# A helical minibinder on the strands of a DUF4440 protein

The binder covered a surface made mostly of β-strands, where hydrophobic side chains lay beside histidines, serines and charged residues. That surface belonged to a DUF4440 domain-containing protein from Bacteroidota, and the 90-residue minibinder met it mainly with two helices. All structures and binding outcomes here are computed predictions, with no measurements behind them.

Target sequence: MKNKLRLLLVSGLSFFMACTPRLNADTPVSAKAAVRQVLEEQAACWSRGDLECYMQGYWQSDSLLFIGSRGLTYGWQQTLENYRRSYPDPAAMGTLRFDLKEVKELSPETMLVVGKWHLAREASKGDLEGHFSVIFRKFADGWKIVADHSS

Starting binder: NEKEKEKKEVKTLIIALIEMMDTLAEYIEEEEDPEVGYPGVRSLNTADRELWALASKEDLSELSEKFDKIRERINRAYEVIDKLAEKLEQ

A model of the two together, with the target as the first chain:
């Protein structure tokens, strides 16, 4: 009475359901996976021209530290304004991708990520690239960048 | 007490940023194109100046040796990129 096809389908569905991380929000995501996810979401937001979405990866605080081409900036709002000045439209923003070189735990609530960034843009503007380092800290609502050094 | 908490948080962030700079210098030294390496070194110099100014403002003089070490690290990265640029001109 057993059908090999029916047994395979049932087993496949069970393994698929048990193996998918979508099953619940109660399963802890590793700190490394969590910070990779934040950066992936940031790259997606930036690439569609949504800078305020991109900024959700940063700690929304006057104490955020950002070191970039403009020097040291304090605060989430000023960092957003600096990005708006440097990248005034979607063509300037381009398509962002990261190449992560280090993802390391400094403490249970602190992660270091070092990597390279690349902006793909129209030939008239040319591509941009550089290095970045960020410190993530764990908050009640997720991992946020509290310090950023980007070239 | 709030001032003490803020100072401790700033100290922790500066120490972590100095550690980031050391790691970043290593990857900048691996750059085979000075057009990428020089901006990386300039970025480290900017970070050094800005973090030293912040540490001084917050009266964190106990960090001075960490800054001495990271400046030496940055200088070595600069020398690596300079030597690469010289070779490419030959």
């Amino acid at each position: 009475m057993k059908n090999k096809l029916r047994l395979l389908l049932v087993s496949g569905l069970s393994f698929f359901m048990a193996c998918t991380p979508r099953l619940n929000a109660d399963t802890p995501v590793s700190a490394k996976a969590a910070v990779r996810q934040v950066l992936e979401e940031q790259a997606a937001c930036w690439s569609r021209g949504d800078l305020e979405c991109y900024m959700q990866g940063y700690w929304q605080s006057d104490s955020l530290l950002f070191i970039g081409s403009r020097g040291l900036t304090y605060g989430w709002q000023q960092t957003l304004e600096n990005y708006r000045r440097s990248y005034p439209d979607p063509a300037a923003m381009g398509t962002l991708r990261f190449d992560l070189k280090e993802v390391k735990e400094l403490s249970p609530e602190t992660m270091l990520v070092v990597g390279k960034w690349h902006l793909a843009r129209e030939a008239s503007k040319g591509d941009l690239e550089g290095h970045f380092s960020v410190i993530f800290r764990k908050f009640a609502d997720g991992w946020k960048i509290v310090a950023d050094h980007s070239s | 007490n709030e001032k003490e908490k803020e100072k401790k948080e700033v100290k922790t962030l500066i120490i972590a940023l100095i550690e980031m700079m050391d790691t970043l210098a290593e990857y900048i030294e691996e750059e085979e194109d000075p057009e990428v390496g020089y901006p990386g070194v300039r970025s480290l110099n900017t970070a050094d100046r800005e973090l030293w100014a912040l540490a001084s403002k917050e009266d964190l003089s106990e960090l001075s040796e960490k800054f001495d070490k990271i400046r030496e690290r940055i200088n070595r990265a600069y020398e690596v990129i300079d030597k690469l640029a010289e070779k490419l001109e030959q």

Each mutant was made from the running best, initially the starting binder, and compared with it. Substitutions always refer to the binder.

## Around target S151, H131 and I135

The G40L mutant was predicted to bind less tightly than the running best. G40, in helix 2, had only grazed target S151, and with leucine there the binder could not be placed reliably. The larger side chain may have found too little room. Glycine stayed.

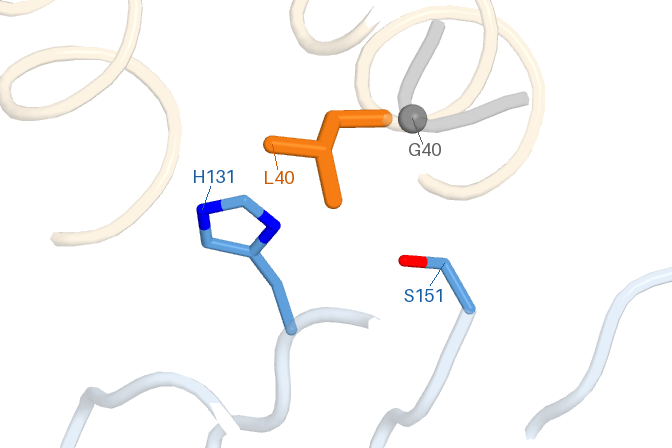
G40L near target H131 and S151, with the old side chain in gray, the new one in orange and target residues in blue. Throughout, dashed lines are the polar contacts of just the one model drawn; the discussion ignores those that don't recur across predictions.

In silico, I28L raised affinity for the target. Both side chains rested against target H131 from helix 1, but the mutant added contacts nearby, from binder T23 to target E102 and from binder L24 to target V114. Leucine branches farther from the backbone than isoleucine, which perhaps let the helix settle differently. This mutant became the running best.

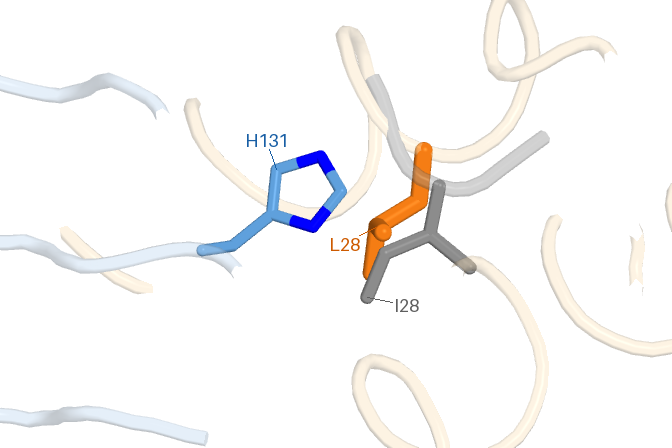
I28L beside target H131.

Adding A16L was expected to make binding no different. In helix 1, A16 had lightly brushed target L106 and I135, whereas leucine lay against target T110. The extra bulk apparently just traded one small contact for another, and alanine was retained.

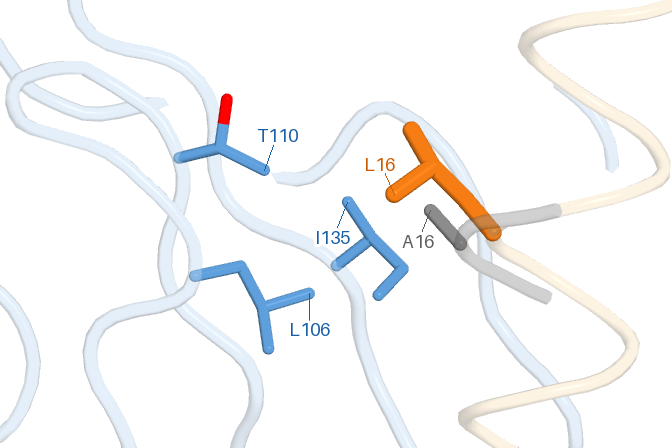
A16L with target L106, T110 and I135.

With L28S, predicted affinity decreased sharply. L28 had leaned on target H131, and the serine mutant had no dependable bound structure. A small polar side chain probably could not cover the histidine ring as a hydrophobic one did. Leucine stayed.

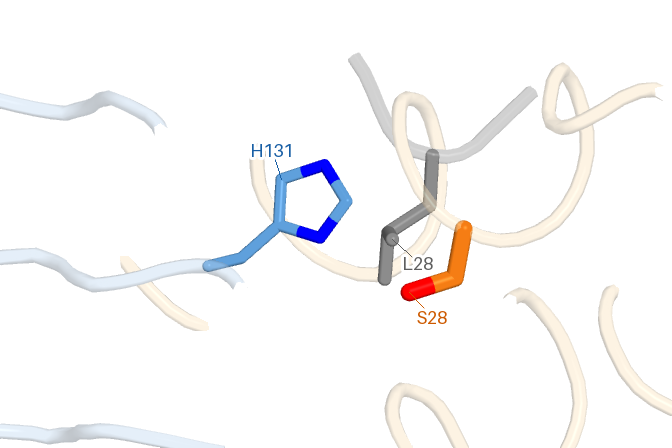
L28S beside target H131.

Together, E6D and L28N were expected to weaken the complex greatly. E6, early in helix 1, had no lasting target contact, while L28 supplied the H131 contact. The mutant's placement was uncertain. Given the serine result, polar asparagine was the likelier cause, though E6D was not tested alone. Neither was kept.

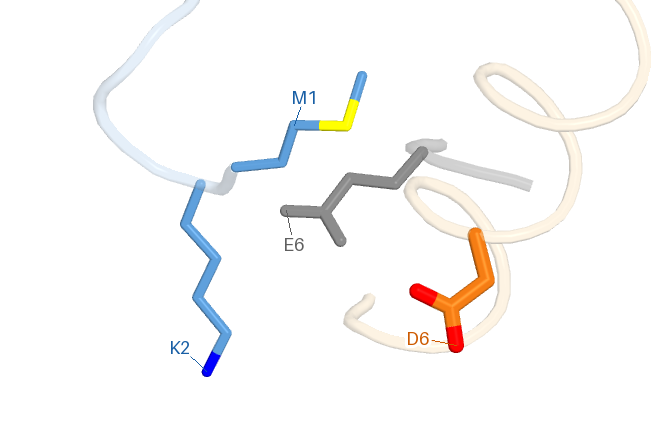
E6D with target M1 and K2, the mutant overlaid on the earlier design's pose.

## The strands bearing target H131, S133 and H149

The L24E/L28V mutant was predicted to bind far more tightly than the running best. In helix 1, L24 had touched target V114 and H131. Glutamate kept the H131 contact and added hydrogen bonds to target S133 and H149, while V28 still met H131. Elsewhere, binder L17 reached target L65 and I135, binder E31 hydrogen-bonded to H131, and binder D33 no longer sat near the like charge of target E129. Binder M20 lost its contact with H149, and binder Y27 its hydrogen bond to the target K101 backbone.

A carboxylate suits serine and histidine hydrogen-bond donors, making E24 a plausible source of the gain, but the substitutions were not separated. Both entered the running best.

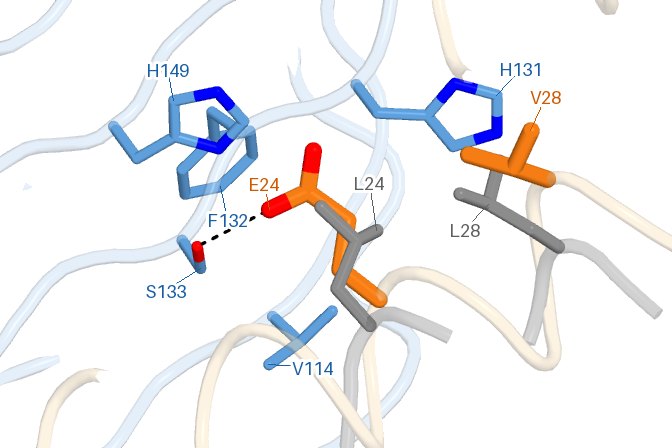
L24E and L28V with target V114, H131, S133 and H149.

In silico, M20V with A47T lowered affinity steeply. From helix 1, M20 had lain across target L112, S133 and V134, and from helix 2, A47 had touched target I67 and H149. No trustworthy complex emerged. Both new residues are β-branched, which can be awkward in a closely fitted helix, but either could have been responsible. Both were dropped.

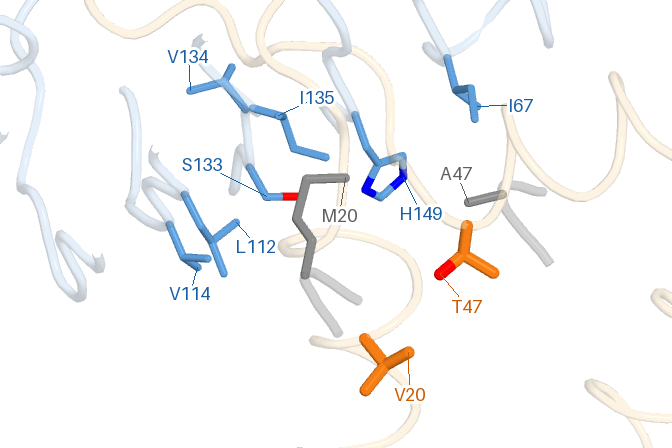
M20V and A47T with target I67, L112, S133, V134 and H149, the mutant overlaid on the earlier design's pose.

Adding E24K and L51F was expected to make binding much weaker. E24 had hydrogen-bonded to target S133 and H149, and L51, in helix 2, had touched target I67. The mutant found no convincing position. Lysine reverses the charge and cannot accept those hydrogen bonds, although the bulkier phenylalanine may also have interfered. The running best stood.

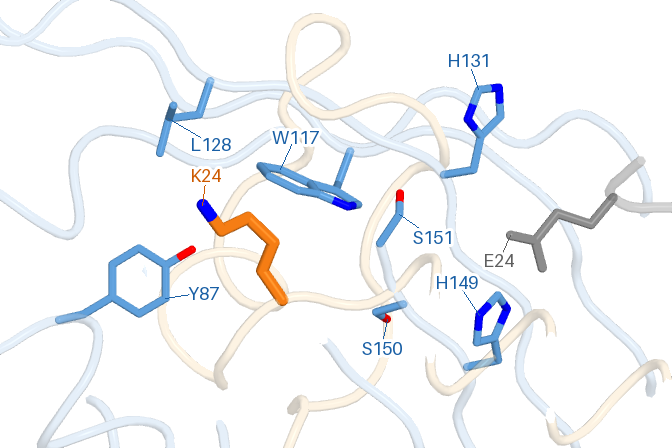
E24K with target H131, H149, S150 and S151, the mutant overlaid on the earlier design's pose.

## Along helix 2 and across to helix 1

With E58Y, predicted affinity stayed about the same. Neither residue at this helix 2 position made a persistent target contact, so the aromatic ring presumably had nothing to engage. It was not carried forward.

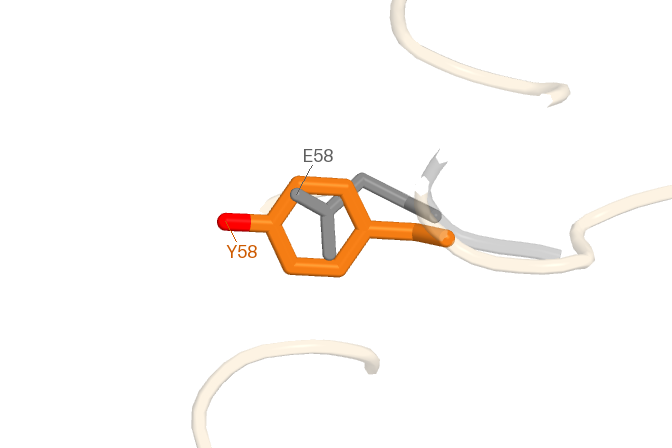
E58Y, with no target residue close enough to be drawn.

V28P with S43K was expected to weaken the complex severely. V28 had touched target H131. S43, in helix 2, had hydrogen-bonded to target H149, including through the backbone, and rested against target S151. The mutant's binding mode was unresolved. Proline could have distorted helix 1, and lysine could have been too long for the serine's site. Neither was adopted.

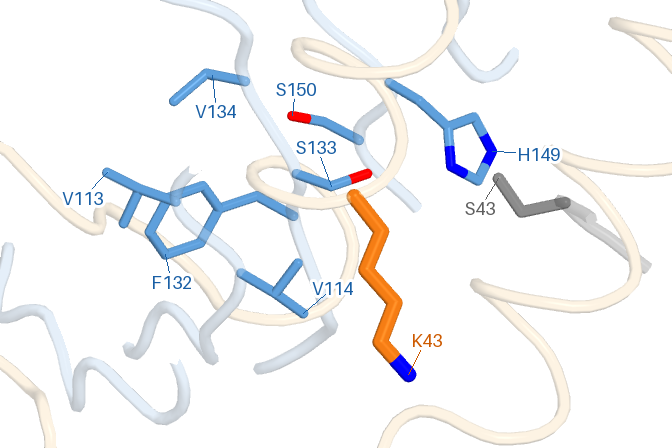
S43K with target F132, S133, H149 and S150, the mutant overlaid on the earlier design's pose.

The A47L mutant was predicted to bind far less tightly than the running best. Leucine touched target I67 and H149 just as alanine had, but contacts shifted along helix 1. Binder L17, M20 and E24 lost contact with target L65, V134 and H131, respectively. Binder E19 gained target L106, M20 gained H149, and Y27 regained its hydrogen bond to the K101 backbone. The extra bulk may have nudged the binder into a poorer fit, though these exchanges did not clearly explain so large a drop. Alanine stayed.

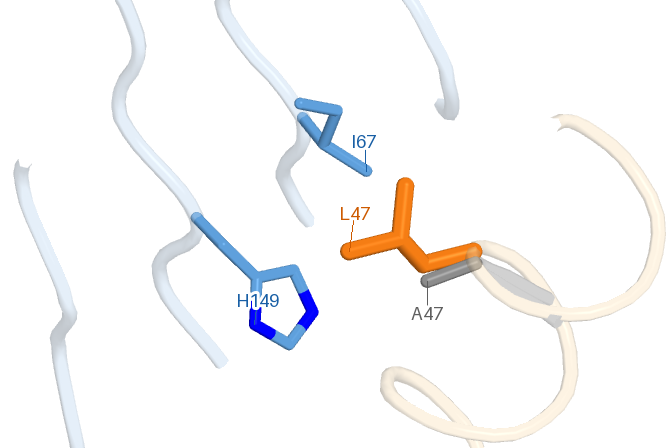
A47L with target I67 and H149, the old binder overlaid on the new pose.

In silico, V28I with S43H lowered affinity markedly. The contacts of V28 with target H131 and of S43 with target H149 and S151 gave way to an uncertain placement. Isoleucine had been accommodated in the starting binder, so suspicion fell on the histidine ring crowding the serine's site. The pair was discarded.

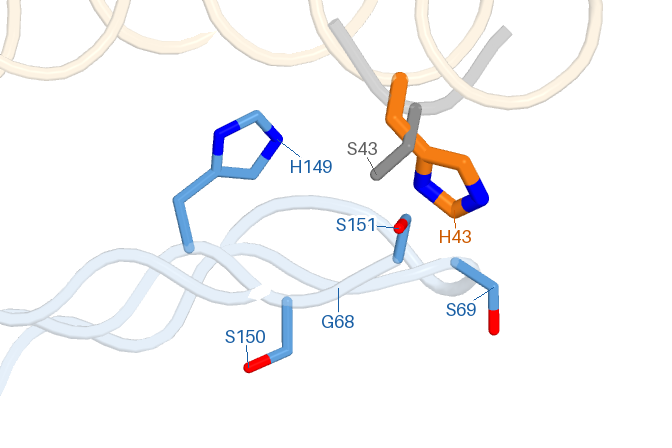
S43H with target G68, S69, H149, S150 and S151.

Adding E24M and L44S was expected to make binding far weaker. Methionine could not reproduce the hydrogen bonds of E24 to target S133 and H149, and serine removed the hydrophobic side chain that L44, in helix 2, had set against H149. No reliable complex was obtained. Both changes plausibly undermined the hold on that histidine, and neither was kept.

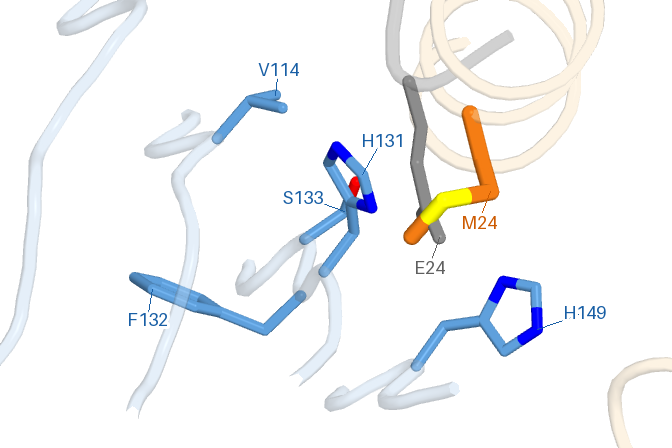
E24M with target V114, H131, S133 and H149.

## Near target L112 and E129

With M20A, predicted affinity increased. Alanine kept the contact with target L112 and gave up those with S133 and V134. Binder A16 now rested on target I135, binder L13 replaced L17 against target L65, and binder E31 was no longer close to the like charge of target E129. A smaller residue may have let helix 1 sit more comfortably on the strands. Valine had also been smaller, but it was branched and came with A47T. M20A joined the running best.

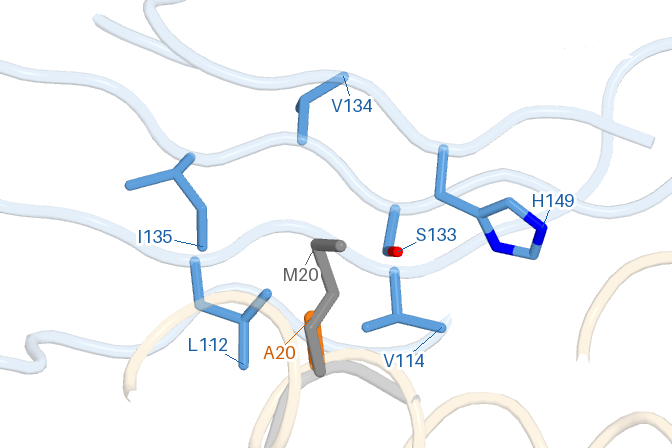
M20A with target L112, S133, V134 and I135.

E26D with P39K was expected to strengthen the complex. Position 26, in helix 1, had no stable target contact before or after. P39, in helix 2, had none either, but lysine hydrogen-bonded to the backbone of target E129 and touched target S151. Binder L17 again replaced L13 against target L65, and binder E31 came near E129 once more. The long lysine's new contacts were the likelier explanation, and removing proline may have helped the helix, but neither substitution was tested alone. Both were carried forward.

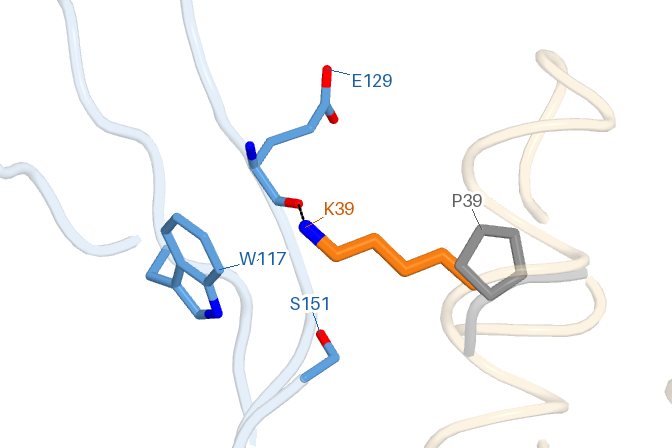
P39K with target W117, E129 and S151.

## What this target wants from a binder

The E26D/P39K mutant was the best design overall. It differed from the start by M20A, L24E, E26D, I28V and P39K, and was predicted to bind far more tightly, with a confidently modelled interface.

Final binder: NEKEKEKKEVKTLIIALIEAMDTEADYVEEEEDPEVGYKGVRSLNTADRELWALASKEDLSELSEKFDKIRERINRAYEVIDKLAEKLEQ

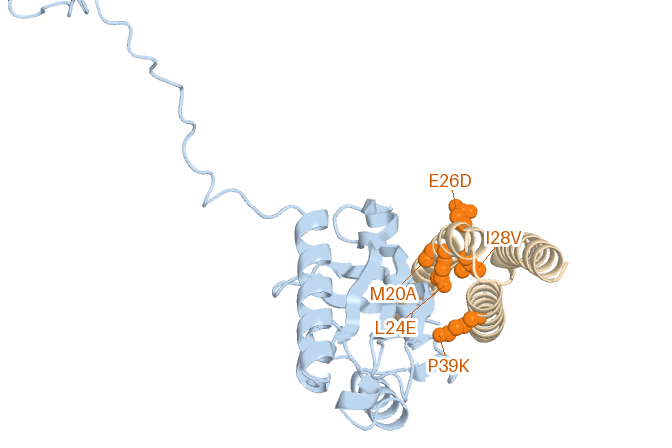
The final complex, with the target in pale blue, the binder in pale orange and side chains that differ from the start as orange spheres.

The predictions favored a binder that surrounded the target's two histidines: glutamate at 24 hydrogen-bonding to S133 and H149, an aliphatic residue at 28 against H131, and S43 and L44 against H149. Alanine was favored at 20, facing target L112, and at 47, facing target I67 and H149. Binder L17 and L51 provided further hydrophobic contact. Around the edges, binder K39 reached the target E129 backbone, while binder E19 and E31 formed salt bridges with target K104 and K116, though these bridges were never varied.

The predictions disfavored leucine at 40 or 47 and serine at 28. With less certainty, because they came in pairs, they also argued against asparagine or proline at 28, lysine or methionine at 24, large residues at 43, serine at 44, phenylalanine at 51, and β-branched residues at 20 and 47. Added bulk at 16 or 58 brought no predicted benefit.